Antibody design against a Bacillaceae helix-turn-helix transcriptional regulator

Target sequence: MIIKAKLNEFTSTRIKKGFSQRGLGRAANLSGALINQIESNDRNPSPESAKKICDVLQVNFDDIFFTESVCKSEQEKQII

Starting antibody Fv, with heavy chain (HC) and light chain (LC) each numbered sequentially: VH: QVHLVQSGAEVKKPGASVKVSCKASGYTFTGHNMHWVRQAPGQRLEWMGWIYPYQDVARYSQKFQDRVTITRDTSASTAYMELSSLRSEDTAVYYCALNIRRGTNYFLNIWGQGTMVTVSS VL: DIVMTQSPDSLAVSLGERATINCKSSQNLYDDELNENLLAWYQQKPGQPPKLLFYWASTRASGVPDRFSGSGSGTDFTLTISSLQAEDVAVYYCHQVLIQPSTFGGGTKVEIK

Structure prediction before any mutation:
């Protein structure tokens, strides 16, 4: 299973809650680059990073994220 | 295997629009961003934007945001890039490109053959 | 935007000699979660699309000959061809993918002296 952002929902929620990408990263103890990469569909966040973001934005996982099944070998490569 | 096949060369006048297609095969079309990159003669590569076909979400370089539209047809496994209000400096080869390997999706290892767009009076 | 600066703009190298291409970014490209530098190198021959040579700065893409090496970290990166071959005549580009918009260097044209 991998985590992907609902791209429009993620970005809209961040903006409406008053965060820049850098500001959200800082508030979640994550980098602003990670937030940018998530919103660009360039990065699949870890469960820990996804939880930190949801906690800061005060939303549920399913409001801004979804999960997708991948084959075992692709999941192992994703851990890098 | 994975292939990206682009539409043929175009010659346009200033002020016109061009729409370049990129037909994908050999992978799950909706699962990966598809990028558009252009290169003017003798110039560097320039990223224009991407589309994530599953969510139908496109994002654009600020330079092109007012003139570019990236769309897709999932039933045809095809992406499109349309550039409007063409100028002579838009003369370039336009590429679609992507990477389907997880963990390295942002490194473009699969490229279309390129589409030459010439803008001349 | 992250500015990518390559040097030299062109170089001529005798067959079998070393070619060294430098790339400098305006920001640190190291990603703390991945423990990787989000920089790629591409080779482009006339009339062809770019070919990926290296990703994560130093990781060789499939099919890239051993004479190519990528090195560096942070803001300074190097592509080296240890023994130049005729087929290595091309333009080489670095590319940052840390933050969109991703950006390319200006290119380095490599020629045989």
């Amino acid at each position: 299973m991998i985590i992907k952002a609902k791209l429009n929902e993620f970005t809209s929620t961040r903006i409406k809650k008053g965060f820049s990408q850098r500001g959200l990263g800082r508030a979640a103890n994550l980098s602003g680059a990670l937030i940018n990469q998530i919103e660009s569909n360039d990065r699949n966040p870890s469960p820990e990073s996804a939880k930190k973001i949801c906690d800061v934005l005060q939303v549920n996982f399913d409001d801004i994220f979804f999960t997708e099944s991948v084959c075992k070998s692709e999941q192992e490569k994703q851990i890098i | 295997q994975v292939h990206l096949v682009q539409s043929g060369a175009e010659v346009k006048k200033p002020g016109a629009s061009v729409k370049v297609s990129c037909k994908a095969s050999g992978y799950t079309f909706t699962g990966h961003n598809m990028h558009w990159v252009r290169q003017a003669p003798g110039q560097r590569l320039e990223w224009m934007g991407w589309i994530y076909p599953y969510q139908d979400v496109a994002r654009y370089s600020q330079k092109f945001q007012d003139r570019v539209t990236i769309t897709r047809d999932t039933s045809a496994s095809t992406a499109y890039m349309e550039l409007s209000s063409l100028r002579s400096e838009d003369t370039a080869v336009y590429y679609c490109a992507l990477n389907i390997r997880r963990g390295t999706n942002y490194f473009l290892n699969i490229w279309g053959q390129g589409t030459m767009v010439t803008v001349s009076s | 935007d992250i500015v990518m600066t390559q040097s030299p703009d062109s170089l001529a190298v005798s067959l079998g000699e070393r070619a060294t291409i430098n790339c400098k970014s305006s920001q640190n490209l190291y990603d703390d979660e991945l423990n990787e530098n989000l920089l790629a190198w591409y080779q482009q021959k006339p009339g062809q699309p770019p070919k990926l040579l290296f990703y994560w700065a130093s990781t060789r893409a499939s099919g890239v000959p051993d004479r190519f090496s990528g090195s560096g970290s942070g803001t300074d990166f190097t592509l080296t061809i240890s023994s130049l071959q005729a087929e290595d005549v091309a333009v080489y580009y670095c590319h940052q993918v840390l933050i969109q918009p991703s950006t390319f260097g200006g290119g380095t044209k490599v020629e045989i002296k």

All structures and binding effects described here are predicted by computation, not measured.

1. What does HC Y54F do to the starting design? The modelled interaction stays about the same. Tyrosine and phenylalanine at this CDR-H2 position both lie against target F66, which suggests that the ring makes the contact and the hydroxyl adds little. The starting design remains the current lead.

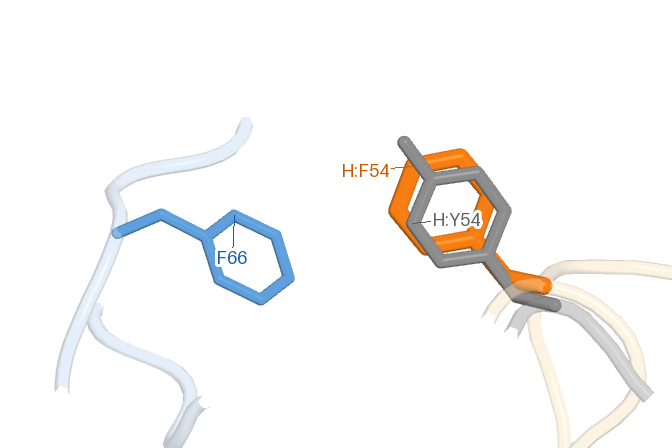
HC Y54F beside target F66, with the old side chain in gray, the new one in orange and target residues in blue. In every panel, a dashed line is a polar contact in that particular model; a bond that most other predictions lack is treated as absent in the text.

2. How does the current lead respond to HC V57G + HC R59K + LC L38I + LC L98Y? The modelled interaction gets much weaker, and the set is dropped. In CDR-H2, glycine gives up valine's hydrophobic contact with target L7, and lysine only grazes target N8, where arginine makes a hydrogen bond. LC position 38 loses a faint contact with target Q37, while LC Y98 keeps leucine's contacts. The CDR-H2 losses are plausible causes, though no mutation is tested alone.

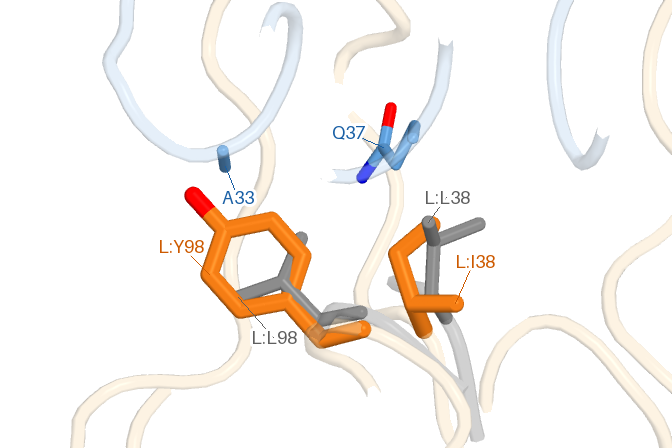
LC L98Y and LC L38I with target A33 and Q37.

3. What happens with HC Q55V? It makes the modelled interaction much weaker and is not kept. This CDR-H2 glutamine hydrogen-bonds to the backbone of target A5 and L7 and rests against K6 and L7. Valine makes no lasting contact, probably because it is shorter and lacks the amide needed to pair with that backbone.

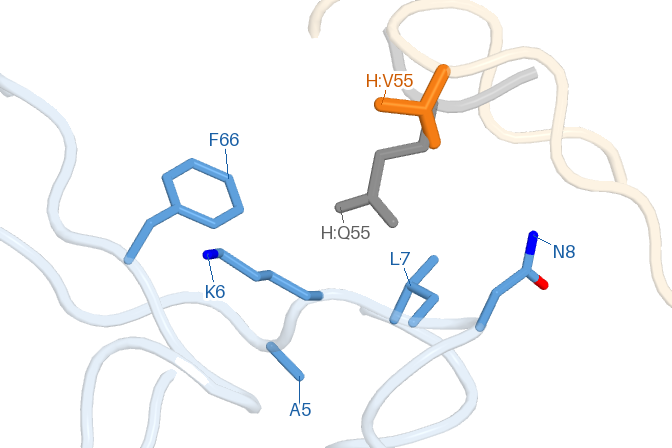
HC Q55V with target A5, K6, L7, N8 and F66.

4. Where does HC G31A + HC Y52R lead? To a much weaker modelled interaction, with no reliable placement of the antibody, so both are discarded. HC G31 in CDR-H1 only brushes target K4, whereas HC Y52 in CDR-H2 sits against target L7 and N41. A flexible, charged arginine may be a poor substitute for that ring, but the uncertain structure cannot confirm this.

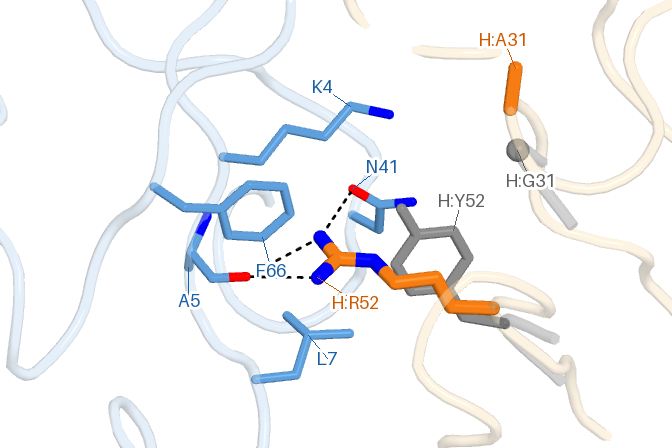
HC Y52R and HC G31A with target K4, A5, L7, N41 and F66.

5. What is the effect of HC N33R + LC L98N? The modelled interaction becomes much weaker, the binding position is uncertain, and neither mutation is retained. HC N33 in CDR-H1 hydrogen-bonds to target N41 and the backbone of S40, and arginine may be too long for that arrangement. In CDR-L3, asparagine also replaces a hydrophobic side chain next to target A33. Either change could be responsible.

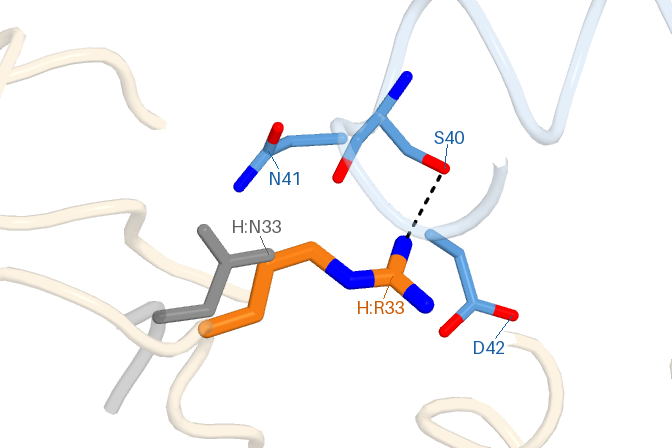
HC N33R with target S40, N41 and D42.

6. How does HC Y106K + LC E33D fare? The modelled interaction gets stronger, and this design becomes the current lead. In CDR-H3, tyrosine's contact with target D42 gives way to lysine's hydrogen bonds with target N36 and S40. In CDR-L1, the shorter aspartate trades a salt bridge with target R43 for a hydrogen bond to target S31. HC R59 gains bonds to target T11 and the L7 backbone, while CDR-L3 loses some contacts. The flexible lysine may suit its polar surroundings, but the credit belongs to the pair.

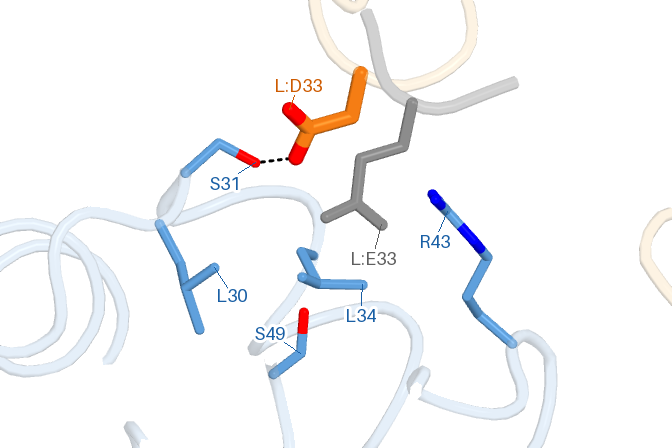
LC E33D with target L30, S31, L34, R43 and S49.

7. What comes of HC V57F? A weaker modelled interaction, so valine stays. Both side chains touch target L7 and N8, but with phenylalanine present, nearby HC R59 loses its hydrogen bonds to N8 and the L7 backbone. The larger ring may crowd the arginine out of place.

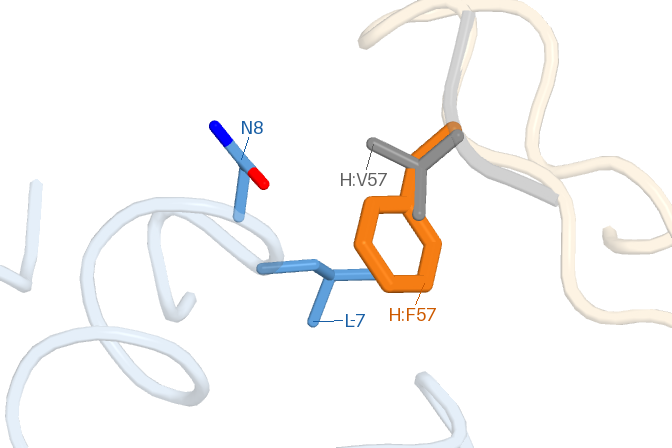
HC V57F with target L7 and N8.

8. What does HC Y52K + HC I100L change? The modelled interaction is much weaker, no dependable complex emerges, and the current lead stands. In that lead, HC Y52 hydrogen-bonds to target K4 and contacts L7 and N41, while HC I100 in CDR-H3 hardly reaches target Q78. As in round 4, a positive charge replacing the ring near target K4 is a likely problem, though again it comes with another mutation.

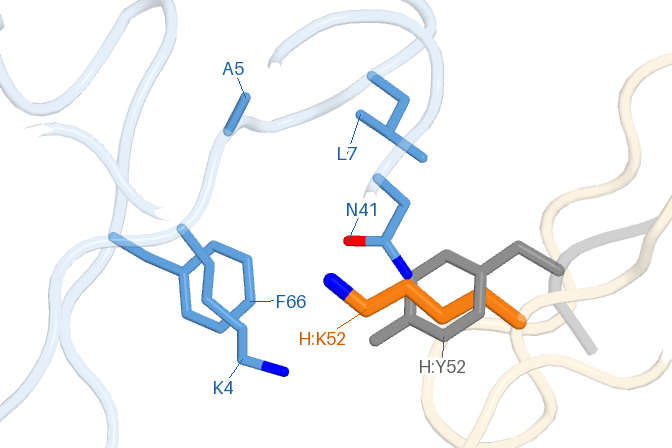
HC Y52K with target K4, A5, L7, N41 and F66.

9. How does the design respond to HC N105G? Its modelled interaction gets stronger, and the glycine joins the current lead. The CDR-H3 asparagine hydrogen-bonds to target D42 and the backbone of N41, whereas glycine only skims D42. Elsewhere, HC R102 gains contact with target I2 and V70, and LC D33 forms a salt bridge with target R43, although HC R59 and HC K106 lose some hydrogen bonds. The local contacts do not explain the gain, but glycine may let the loop settle more comfortably.

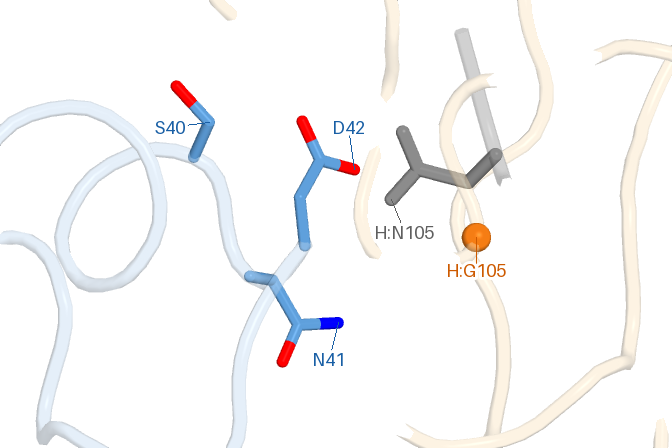
HC N105G with target S40, N41 and D42.

10. What follows from HC R102P + LC Y30L? The modelled interaction is essentially unchanged, and the pair is not adopted. The CDR-H3 arginine touches target I2, V70 and Q78, while proline makes only glancing contact with target N44 and Q75. LC position 30 has no stable contact either way. The arginine's contacts therefore appear dispensable.

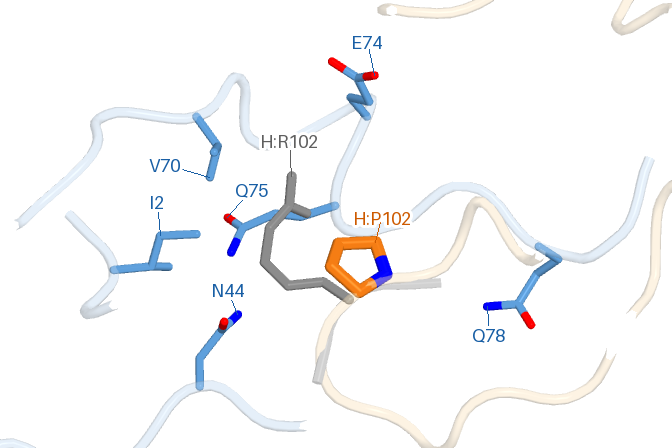
HC R102P with target I2, N44, V70, E74, Q75 and Q78.

11. What about HC Y52M + HC R102M + LC D33R + LC L98F? Together they leave the modelled interaction much weaker, and none is kept. HC M52 and LC F98 preserve the earlier contacts, while HC M102 keeps just a trace of contact with target Q78. The clearest chemical change is at LC position 33, where a salt bridge with target R43 becomes a meeting of positive charges. Repulsion probably contributes, though it is not isolated.

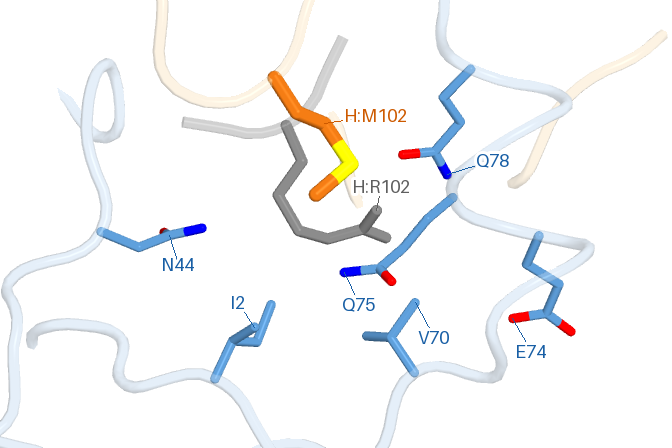
HC R102M with target I2, N44, V70, E74, Q75 and Q78.

12. What does LC L34S do? There is no appreciable change in the modelled interaction, so leucine remains. Serine gives up this CDR-L1 position's contact with target R43, and LC D31 loses a hydrogen bond to target Q37. New contacts from HC H32 and HC I100 to target E76 may compensate.

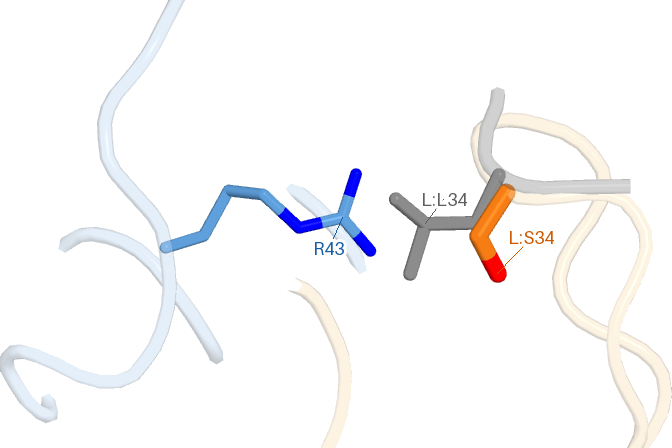
LC L34S beside target R43.

13. How does HC N99F + HC R102P + HC F107D + LC L98Y turn out? The modelled interaction gets stronger, and all are carried into the current lead. The antibody shifts on the target, with HC P102 lying against target Q37 and D42 and HC R101 also meeting D42. HC positions 99 and 107 make no lasting target contact before or after, so they may act through the shape of CDR-H3. LC Y98 retains the contact with target A33 and the backbone hydrogen bond to Q37. Since the proline brings no gain in round 10, the benefit seems to depend on its partners.

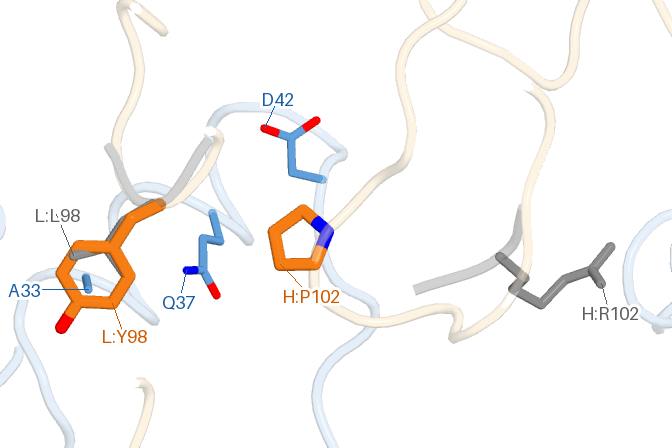
HC R102P and LC L98Y with target A33, Q37 and D42, with the old binder laid onto the new pose.

14. What results from HC N33L + HC W50Y + HC R101H + HC P102H? The modelled interaction gets much weaker, and the current lead is unchanged. HC L33 still touches target N41 but cannot make asparagine's hydrogen bonds. In CDR-H2, tryptophan covers target L7 and S40, whereas the smaller tyrosine only brushes E39 and S40. The histidines bond to the backbone of target N41 and D42, which apparently does not offset these losses.

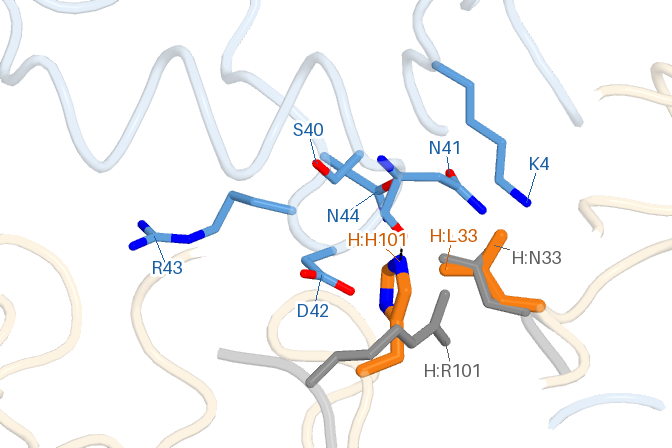
HC R101H and HC N33L with target K4, S40, N41, D42, R43 and N44.

15. What does HC G31L + HC R101Y + LC L34P + LC Y98D bring? A much weaker modelled interaction, so the set is rejected. HC L31 gains contacts with target K4 and E68, but HC Y101 loses target D42, and HC P102 loses Q37 and D42. LC P34 no longer reaches target R43, and LC D98 keeps its backbone bond to target Q37 but leaves A33. Loosening of CDR-H3 and a charge beside target A33 are both possible causes.

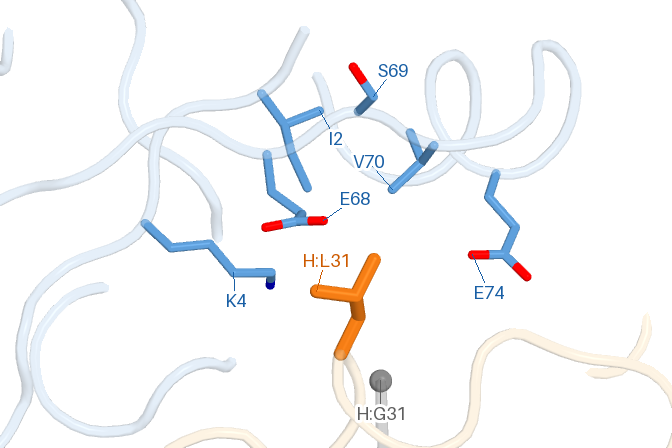
HC G31L with target I2, K4, E68, S69, V70 and E74.

The best design overall comes from round 13, with a much stronger modelled interaction than the start and a confidently predicted interface. It carries HC N99F + HC R102P + HC N105G + HC Y106K + HC F107D + LC E33D + LC L98Y.

Final sequence: VH: QVHLVQSGAEVKKPGASVKVSCKASGYTFTGHNMHWVRQAPGQRLEWMGWIYPYQDVARYSQKFQDRVTITRDTSASTAYMELSSLRSEDTAVYYCALFIRPGTGKDLNIWGQGTMVTVSS VL: DIVMTQSPDSLAVSLGERATINCKSSQNLYDDDLNENLLAWYQQKPGQPPKLLFYWASTRASGVPDRFSGSGSGTDFTLTISSLQAEDVAVYYCHQVYIQPSTFGGGTKVEIK

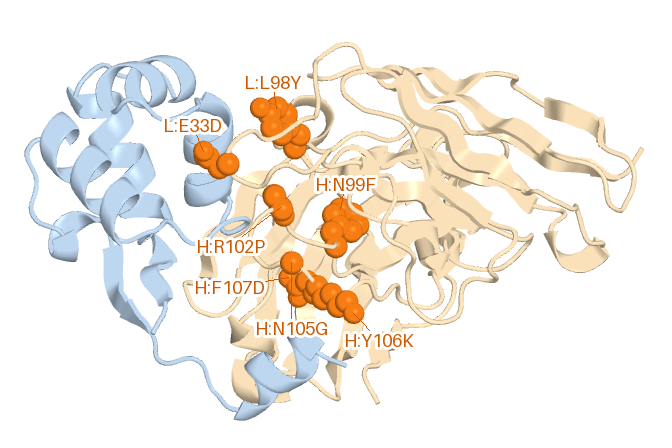
The final complex, with the target in pale blue, the binder in pale orange and side chains that differ from the start as orange spheres.

What does this target want from a binder? Around target A5 to T11, the predictions favor glutamine at HC 55 to bond with the backbone, compact valine at HC 57, and arginine at HC 59 to reach N8 and T11. They favor aromatic rings at HC 50 and 52 against target L7, S40 and N41, and either tyrosine or phenylalanine at HC 54 against target F66.

Around target S40 to R43, they favor asparagine at HC 33, acidic side chains at LC 31 and 33 facing R43, and a CDR-H3 that lies against D42, with glycine at HC 105 and, in combination with other mutations, proline at HC 102 and lysine at HC 106. CDR-L3 holds the neighboring target helix, with leucine or tyrosine at LC 98 against A33 and backbone hydrogen bonds to N36 and Q37.

The clearest changes to avoid are valine at HC 55 and a bulky ring at HC 57. On the less certain evidence of combined mutations, the predictions also disfavor positive charge at HC 52 or LC 33, replacing HC N33 or HC W50, and small polar or acidic side chains at LC 98.